We begin with an antibody Fv designed against an anti-sigma factor antagonist from Tissierellia. Every structure and binding effect described here is a computed prediction, and none has been measured.

Here is the target: MELKVDLRREEETLFVDLQGDLDINSNKELKEKVNSAQGVKKIIINCENLSYVDSTGLGAFISIYKNIKEKGEGLVIRGLKPHIKKIFLITDLDKVFEIEE

And here is the starting design: VH: QVQLVQSGAEVKKPGSSVKVSCKASGGSLSNVQISWVRQAPGQGLEYLGWIIPDLDLAKYNEKFKGRVTITADKSTSTAYMELSSLRSEDTAVYYCARGELDPSIMPSLDYWGQGTMVTVSS VL: DVVMTQSPLSLPVTLGQPASISCRSSQSLDDFYGNTYFYWFQQRPGQSPRRLIYKVSNRDSGVPDRFSGSGSGTDFTLKISRVEAEDVGVYYCMQSSDVPATFGQGTKLEIK

Predicted structure:
């Protein structure tokens, strides 16, 4: 399933809505769109419609985190489905990323 | 071509600590996980923990009750494992091994260091 | 912790004959995406372990095609179609579907 990435900006916060599959075919587009945004200090990624993430997709989140960490308030990840959330928990990525319902 | 080169053998007394280094030669510690595994003489493999250097995020096997500390220095491309309060039962070869975060953040151990013998004796 | 149980622990084999090593996990290793984080390693005498098989059945580069892996869920098998002298060593299975990663006890393959 093709990944759809929708961006919306409110002041210094970038809202990212993900739908579909985050994998090797789509992670580059996500990184480029998000990391190229200027003047951003906080990123909120809505994963409610994210159906698939492989390790390449997790790498995109790490890349985005590394980029925003130096600029401001960090990265928030919302709405992970339970099976996707599990890999964040068992790897302690939930201690790196702020994860919300 | 990445090589994992570990520090030399150590002989330690009970109650002391040891710190083993693992240098990524011909590569970097970006986008990788570094794991530590040990093998007591004549025994199997035992997993100690890992670090994701990009995140300074380490996770440990709870069996070691906080005696193990895993760190990394990206500027020197070197990971470290320190084991404290050494006992004779800690005598083993200690290996570092890596896995690329792509395709999985979970350990895959595709390349191994040469091992570091740590002997704990009075 | 996920317990990995290998069988047999000692495997004497005549050169040129097949060998088979079994590994059973205490829980399923499949994830929601159908990925199975299960691996086989070879440790020749005096050497560091070497990964042979990743994700159940994929041979690493440079691993001879006489090695094959199979299985799913909790039951996994490493087969060597024709054992050669260089195959002597200890074989370990490993899972990394859960934390910590855990190994089987090892199977010592010897030429009889």
């Amino acid at each position: 399933m093709e990944l759809k990435v929708d961006l919306r900006r409110e002041e210094e916060t970038l809202f990212v809505d993900l739908q579909g599959d985050l994998d090797i075919n789509s992670n580059k587009e996500l990184k480029e769109k998000v990391n190229s945004a200027q003047g951003v200090k906080k990123i909120i990624i809505n994963c409610e419609n994210l159906s698939y993430v492989d390790s390449t997709g997790l790498g995109a989140f790490i890349s985005i985190y590394k980029n925003i960490k130096e600029k401001g308030e960090g990265l928030v990840i919302r709405g992970l489905k339970p099976h996707i959330k599990k890999i964040f928990l068992i790897t302690d990525l939930d201690k790196v990323f702020e994860i919300e319902e | 071509q990445v090589q994992l080169v570990q520090s030399g053998a150590e002989v330690k007394k009970p109650g002391s600590s040891v710190k083993v280094s693992c240098k990524a030669s011909g590569g970097s510690l970006s986008n990788v996980q570094i794991s530590w595994v040990r093998q007591a003489p004549g025994q199997g493999l035992e997993y100690l923990g890992w670090i994701i250097p990009d995140l300074d995020l380490a996770k440990y096997n709870e069996k070691f009750k906080g005696r193990v500390t895993i760190t990394a220095d990206k500027s020197t491309s070197t990971a470290y494992m320190e084991l404290s309060s050494l006992r004779s039962e800690d005598t083993a070869v200690y290996y570092c091994a890596r896995g690329e975060l792509d395709p999985s953040i979970m350990p895959s151990l595709d390349y191994w260091g040469q091992g570091t013998m740590v002997t704990v004796s009075s | 912790d996920v317990v990995m149980t290998q069988s047999p622990l000692s495997l004497p084999v005549t050169l040129g004959q097949p060998a088979s090593i079994s590994c059973r996990s205490s829980q399923s290793l499949d994830d929601f995406y159908g990925n199975t984080y299960f691996y086989w390693f070879q440790q020749r005498p005096g050497q560091s372990p070497r990964r042979l098989i990743y994700k159940v059945s994929n041979r690493d580069s440079g691993v001879p095609d006489r090695f094959s892996g199979s299985g799913s869920g909790t039951d996994f098998t490493l087969k060597i179609s024709r054992v050669e002298a260089e195959d002597v060593g200890v074989y370990y299975c490993m899972q990394s579907s859960d934390v910590p990663a855990t190994f089987g006890q090892g199977t010592k393959l010897e030429i009889k």

Binder residues carry HC or LC for heavy or light chain, and all other residues are the target's. Numbering runs sequentially along each chain.

Let's see how the Fv sits. In CDR-H3, HC Pro103 hydrogen-bonds through its backbone to target Ser55, while HC Ile105 rests against Leu58, Ile87, Thr91 and Leu93. CDR-H2 adds hydrophobic contacts, flanked by salt bridges from HC Asp54 to target Lys66 and from HC Lys59 to target Asp92. LC Phe32 and LC Tyr33 meet target His83, and LC Val99 touches target Ile90.

Each design is made from, and compared with, the best so far, which we call the parent.

## Design 1: HC 101 and 102

Together, HC p.Leu101Ser and HC p.Asp102Pro are predicted to boost binding. In CDR-H3, HC 101 loses its backbone hydrogen bond to target Ser55. Where the aspartate lay against target Thr56, proline only grazes Ile24, Asn27, Lys31 and Thr56.

The gains lie elsewhere: HC Ile52 meets target Ile62, HC Ser30 hydrogen-bonds to Lys66, and HC Lys59 bonds to the Ile90 backbone. Proline may help by stiffening the loop, though we cannot separate the substitutions. Both carry forward.

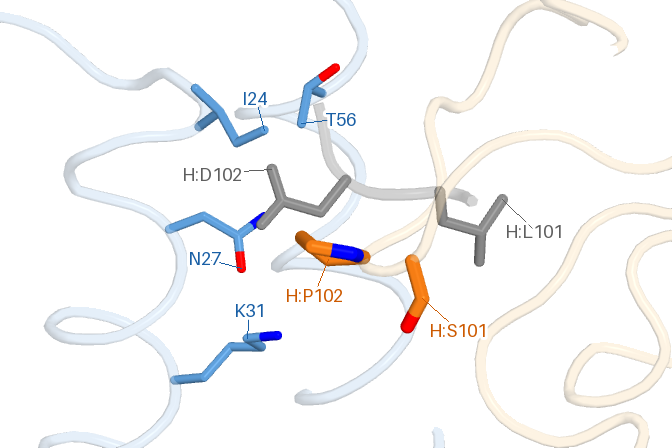
HC p.Leu101Ser and HC p.Asp102Pro, with old side chains in gray overlaid on the new pose, new ones in orange, and target Ile24, Asn27, Lys31 and Thr56 in blue. In every panel, a dashed line is a polar contact in that particular model; a bond that most other predictions lack is treated as absent in the text.

## Design 2: HC 106

With HC p.Met106Leu, the modelled interaction gets stronger. This CDR-H3 residue keeps the parent's backbone hydrogen bond to target Ser55 and now also nestles against Ser55 and Ile87. HC Leu55 reaches target Phe97 too. Leucine is branched and less flexible than methionine, so it may settle onto this surface at a lower cost. This becomes the parent.

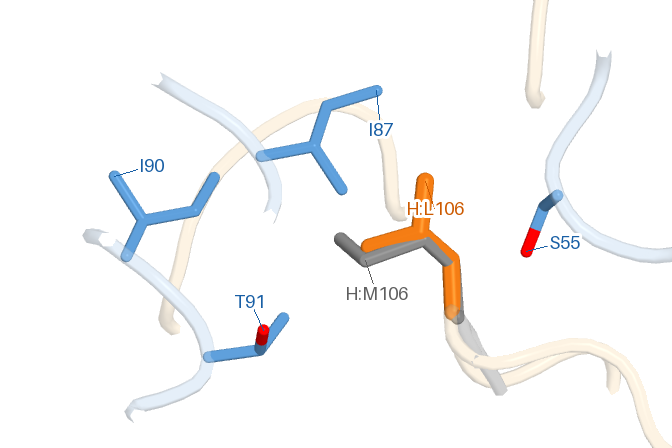
HC p.Met106Leu beside target Ser55, Ile87, Ile90 and Thr91.

## Design 3: LC 97 and 99

The design with LC p.Ser97Asp and LC p.Val99Thr scores far below the parent. Both CDR-L3 residues had touched target Ile90, the serine only lightly. Neither replacement holds a steady contact, and the Fv adopts a different pose. Added charge and polarity may be unwelcome beside an isoleucine, but either substitution could be responsible so far.

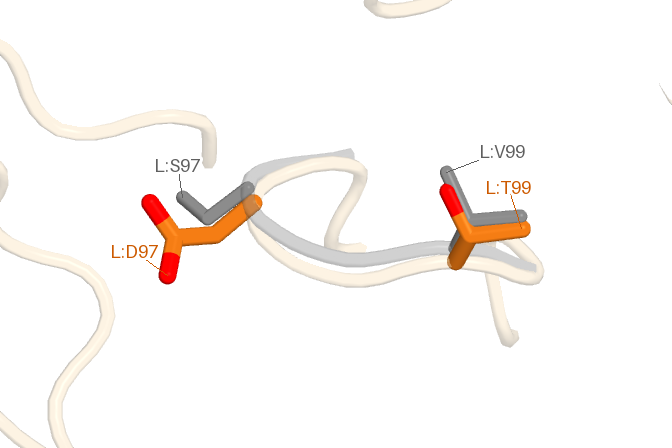
LC p.Ser97Asp and LC p.Val99Thr, with the old binder overlaid on the new pose and no target residue near enough to draw.

## Design 4: HC 104 and LC 32

Predicted binding is much weaker with HC p.Ser104Tyr and LC p.Phe32Ile. The CDR-H3 serine had fitted against target Ser55 and hydrogen-bonded to it, whereas tyrosine lies on Gly59. LC 32 still touches target His83, but the heavy chain loses recently gained contacts with Ile62, Lys66 and Phe97. Perhaps the tyrosine is too bulky here, or His83 prefers a flat ring as its partner.

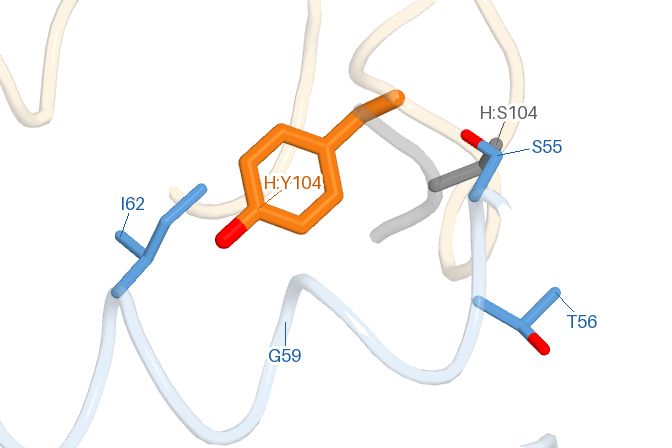
HC p.Ser104Tyr with target Ser55, Thr56, Gly59 and Ile62.

## Design 5: HC 57 and LC 55

Next, HC p.Leu57Glu and LC p.Lys55Arg are predicted to diminish binding sharply. In the parent, the CDR-H2 leucine covers target Asp92, Leu93 and Val96, and the CDR-L2 lysine pairs with target Asp54. The variant cannot be placed reliably, so we have only the old contacts to reason from. Arginine preserves the charge, making a glutamate beside an acid and two hydrophobic residues the likelier problem.

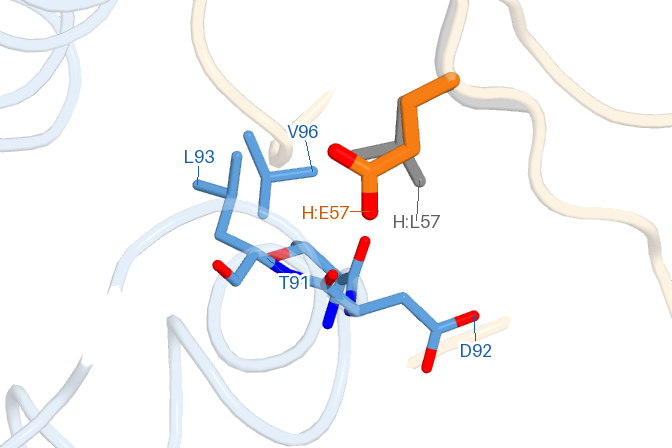
HC p.Leu57Glu, overlaid on the parent's pose, near target Thr91, Asp92, Leu93 and Val96.

## Design 6: LC 97

On its own, LC p.Ser97Asp makes the modelled interaction much weaker. The serine's light touch on target Ile90 gives way to a salt bridge and a backbone hydrogen bond with Lys86. LC Tyr33 gains target Lys81, while HC Leu55 loses Phe97.

These contacts do not explain so large a drop. Stripping water from the carboxylate may cost more than the bridge returns. We do learn that this substitution could account for design 3 by itself.

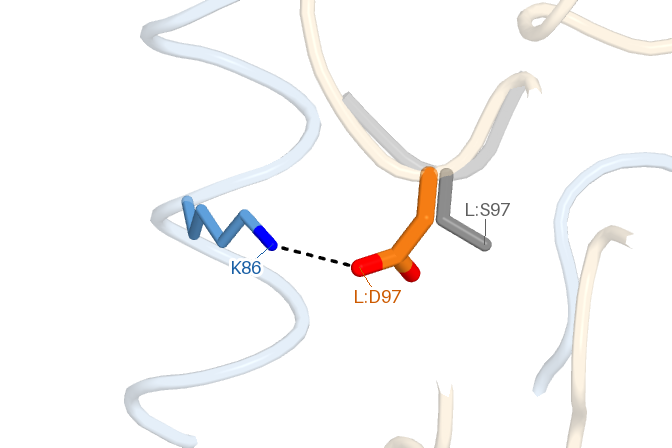
LC p.Ser97Asp next to target Lys86.

## Design 7: HC 52 and LC 33

Combining HC p.Ile52Phe with LC p.Tyr33Leu leaves predicted binding far weaker. The CDR-L1 tyrosine had spread across target Ser51, Tyr52, Val53, His83 and Ile84, and leucine no longer reaches Ser51 or Val53. In CDR-H2, phenylalanine still meets target Ile62, but HC Leu55 loses Phe97 and HC Leu57 loses Leu93. Plausibly, one side chain is too small and the other displaces its neighbours.

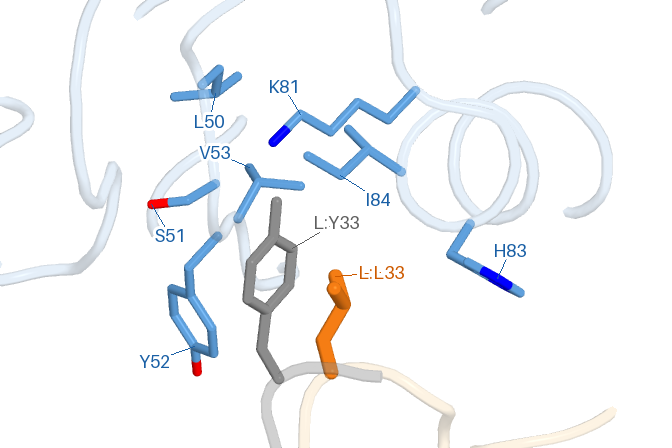
LC p.Tyr33Leu among target residues including Ser51, Tyr52, Val53, His83 and Ile84.

## Design 8: HC 52 and LC 55

The pairing of HC p.Ile52Tyr and LC p.Lys55Leu scores far below the parent. Leucine cannot keep the lysine's salt bridge to target Asp54. Tyrosine stays on target Ile62, yet CDR-H2 again loses contacts with Phe97 and Leu93, and extra CDR-H3 packing on Ile90 and Thr91 does not compensate. That repeated pattern suggests a ring crowds HC 52, although neither ring is tested alone.

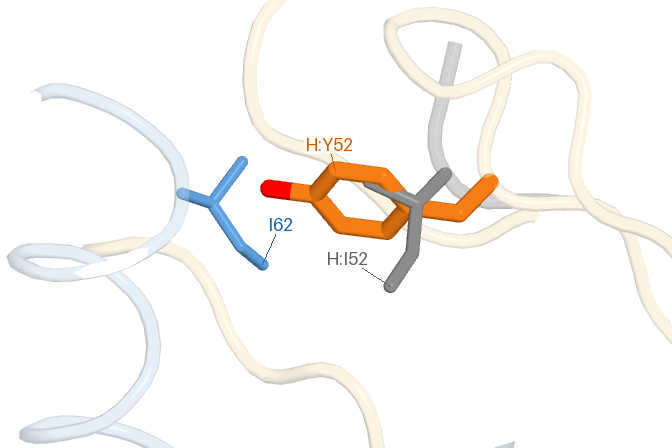
HC p.Ile52Tyr against target Ile62.

## Design 9: HC 54 and LC 37

HC p.Asp54Met plus LC p.Tyr37Lys is predicted to diminish binding. The aspartate's salt bridge to target Lys66 disappears, and methionine touches Thr56 in a shifted pose. The CDR-L1 tyrosine had hydrogen-bonded to the backbone of target Ser55, while lysine finds no lasting partner. Losing either polar link could explain the decline.

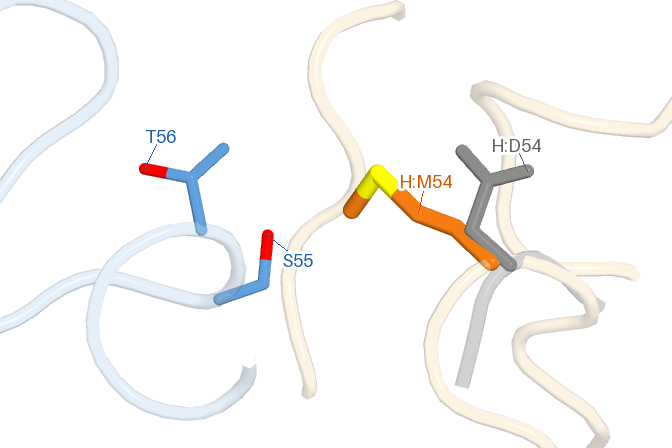
HC p.Asp54Met near target Ser55 and Thr56, with the old binder overlaid on the new pose.

## Design 10: HC 100 and LC 99

With HC p.Glu100Leu and LC p.Val99Thr, predicted binding is stronger than for the parent, which is still design 2. Neither side chain at HC 100 contacts the target steadily, and threonine, shaped much like valine, stays on target Ile90.

The pose shifts, however. HC Ser101 now hydrogen-bonds to target Ser55, HC Pro102 settles on Thr56, and HC Leu57 gains Thr91, while heavy-chain contacts with Ile62 and Lys66 are lost. Removing a charge from CDR-H3 may let the loop reseat, but the credit belongs to the pair. This is our new parent.

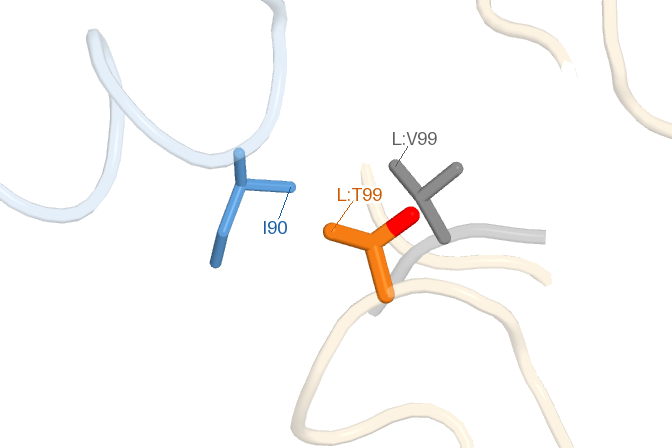
LC p.Val99Thr beside target Ile90.

## Design 11: LC 98

The modelled interaction gets much weaker with LC p.Asp98Phe. Aspartate only brushed target Ile90, and phenylalanine makes no stable contact. Notice the neighbours, though: LC Ser97 loses its backbone hydrogen bond to target Lys86, and LC Thr99 leaves Ile90. The aspartate may therefore matter mainly for the shape of CDR-L3.

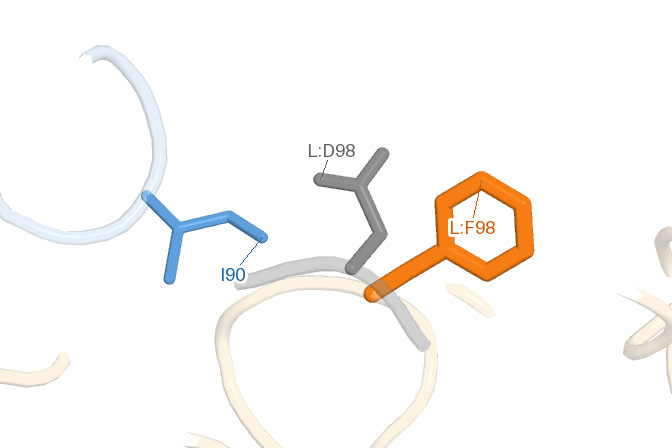
LC p.Asp98Phe with target Ile90.

## Design 12: HC 102 and LC 98

HC p.Pro102Asp and LC p.Asp98Tyr together are predicted to diminish binding greatly. The proline had rested on target Thr56 and the aspartate had skimmed Ile90, but now no trustworthy pose emerges. A ring at LC 98 may disturb CDR-L3, as in design 11, and removing the proline may loosen CDR-H3.

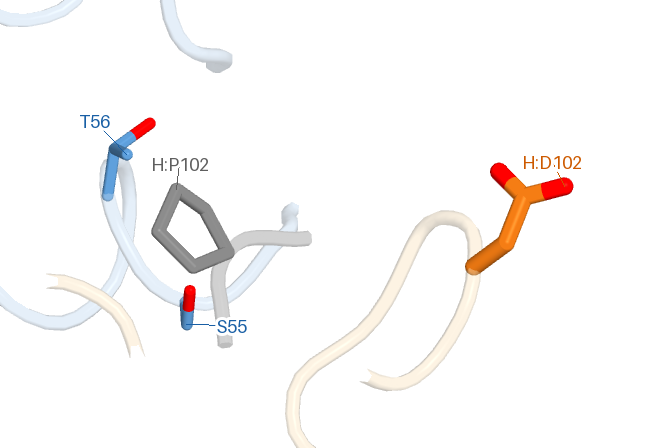
HC p.Pro102Asp, overlaid on the parent's pose, near target Ser55 and Thr56.

## Design 13: HC 104 and LC 32

Carrying HC p.Ser104Arg and LC p.Phe32Met, this design scores far below the parent. Serine lightly touched target Ser55, and the much longer arginine only grazes Ser55 and target Asp54. Methionine gives up the phenylalanine's contact with His83.

Despite gains elsewhere, HC Ser101 loses its hydrogen bond to target Ser55 and HC Pro102 leaves Thr56. As in design 4, we cannot tell whether enlarging HC 104 or removing the LC 32 ring costs more.

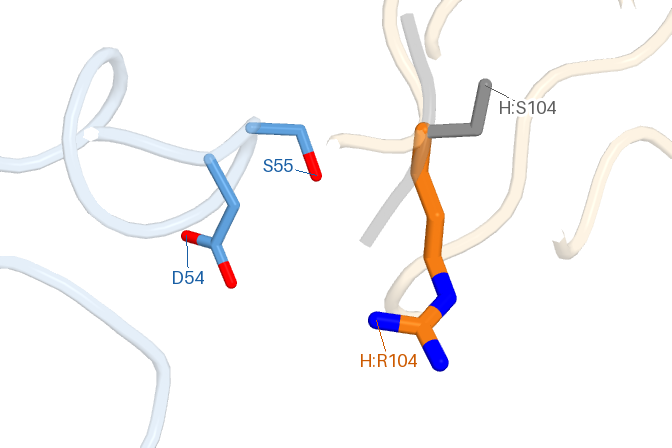
HC p.Ser104Arg beside target Asp54 and Ser55.

## Design 14: HC 59

Predicted binding is weaker with HC p.Lys59Tyr. The CDR-H2 lysine had formed a salt bridge with target Asp92, while neutral tyrosine makes only glancing contact with Ile90 and Asp92. HC Lys65 takes over the bridge but comes close to the positively charged target Lys95, which may make it a poorer stand-in.

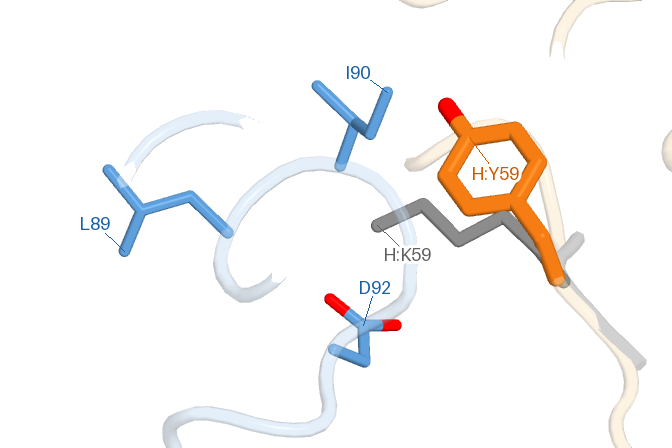
HC p.Lys59Tyr with target Leu89, Ile90 and Asp92.

## Design 15: HC 102 and LC 32

With HC p.Pro102Leu and LC p.Phe32Thr, the modelled interaction gets far weaker. Leucine keeps the proline's contact with target Thr56, but HC Pro103 loses its packing on target Asp54, and HC Ser101 now bonds to Ser55 through its backbone instead. Threonine scarcely reaches His83, where the phenylalanine had rested. A looser loop and a missing ring could each contribute.

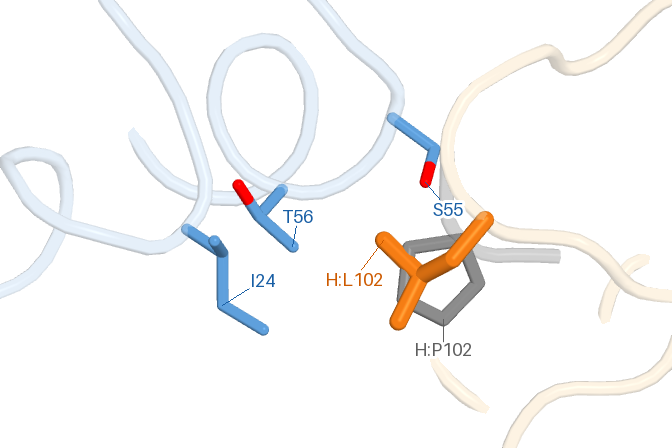
HC p.Pro102Leu near target Ile24, Ser55 and Thr56.

## Design 16: HC 57 and LC 33

HC p.Leu57Gln and LC p.Tyr33Gly are predicted to diminish binding severely. The leucine had covered target Thr91 and Leu93. The tyrosine had lain against Tyr52 and His83, hydrogen-bonding to His83 and the Ser51 backbone. The variant has no dependable pose, perhaps because a polar amide replaces hydrophobic packing at one site and glycine leaves a gap at the other.

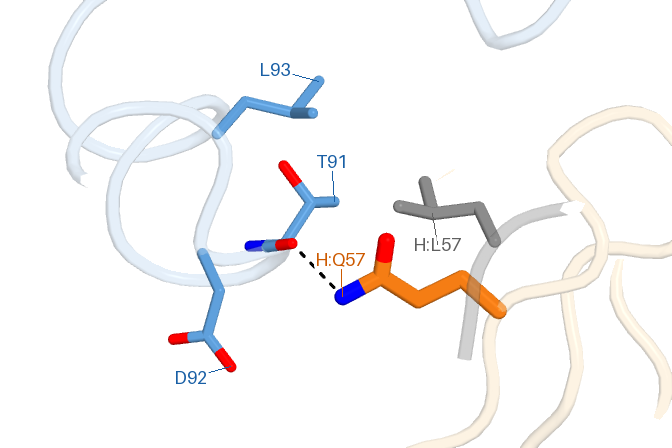
HC p.Leu57Gln, overlaid on the parent's pose, beside target Thr91, Asp92 and Leu93.

## What the predictions favor

Design 10 is the best overall, with a confidently modelled interface and much stronger predicted binding than the start. It carries HC p.Glu100Leu, HC p.Leu101Ser, HC p.Asp102Pro, HC p.Met106Leu and LC p.Val99Thr.

Here is its sequence: VH: QVQLVQSGAEVKKPGSSVKVSCKASGGSLSNVQISWVRQAPGQGLEYLGWIIPDLDLAKYNEKFKGRVTITADKSTSTAYMELSSLRSEDTAVYYCARGLSPPSILPSLDYWGQGTMVTVSS VL: DVVMTQSPLSLPVTLGQPASISCRSSQSLDDFYGNTYFYWFQQRPGQSPRRLIYKVSNRDSGVPDRFSGSGSGTDFTLKISRVEAEDVGVYYCMQSSDTPATFGQGTKLEIK

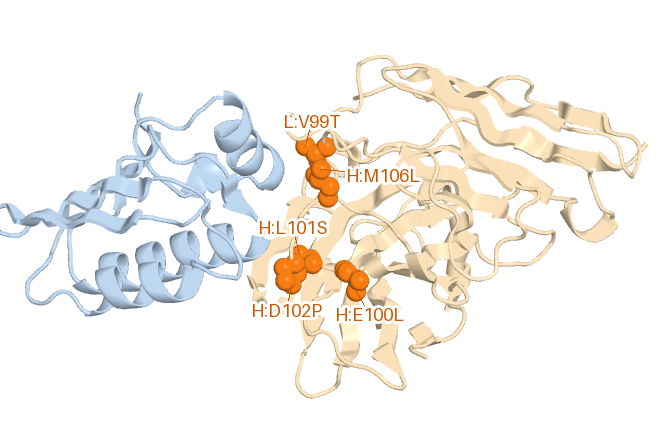
The final complex, with the target in pale blue, the binder in pale orange and side chains that differ from the start as orange spheres.

So what does this target want? Around target Ser55 and Thr56, the predictions favor compact CDR-H3 residues: HC Ser101 and the HC Pro103 backbone for hydrogen bonds, HC Pro102 for packing, and probably a small side chain at HC 104. Target Leu58, Ile87, Ile90, Thr91 and Leu93 suit hydrophobic partners, namely HC Ile105, HC Leu106, HC Leu57 and HC Trp50, with threonine accepted at LC 99. The models also favor rings at LC 32 and LC 33 against target His83, and a positive charge at HC 59 facing Asp92.

They disfavor aspartate at LC 97, even with its new salt bridge, and aromatic bulk at LC 98. With less certainty, because those substitutions came in pairs, they also argue against polar residues at HC 57, rings at HC 52 and large side chains at HC 104.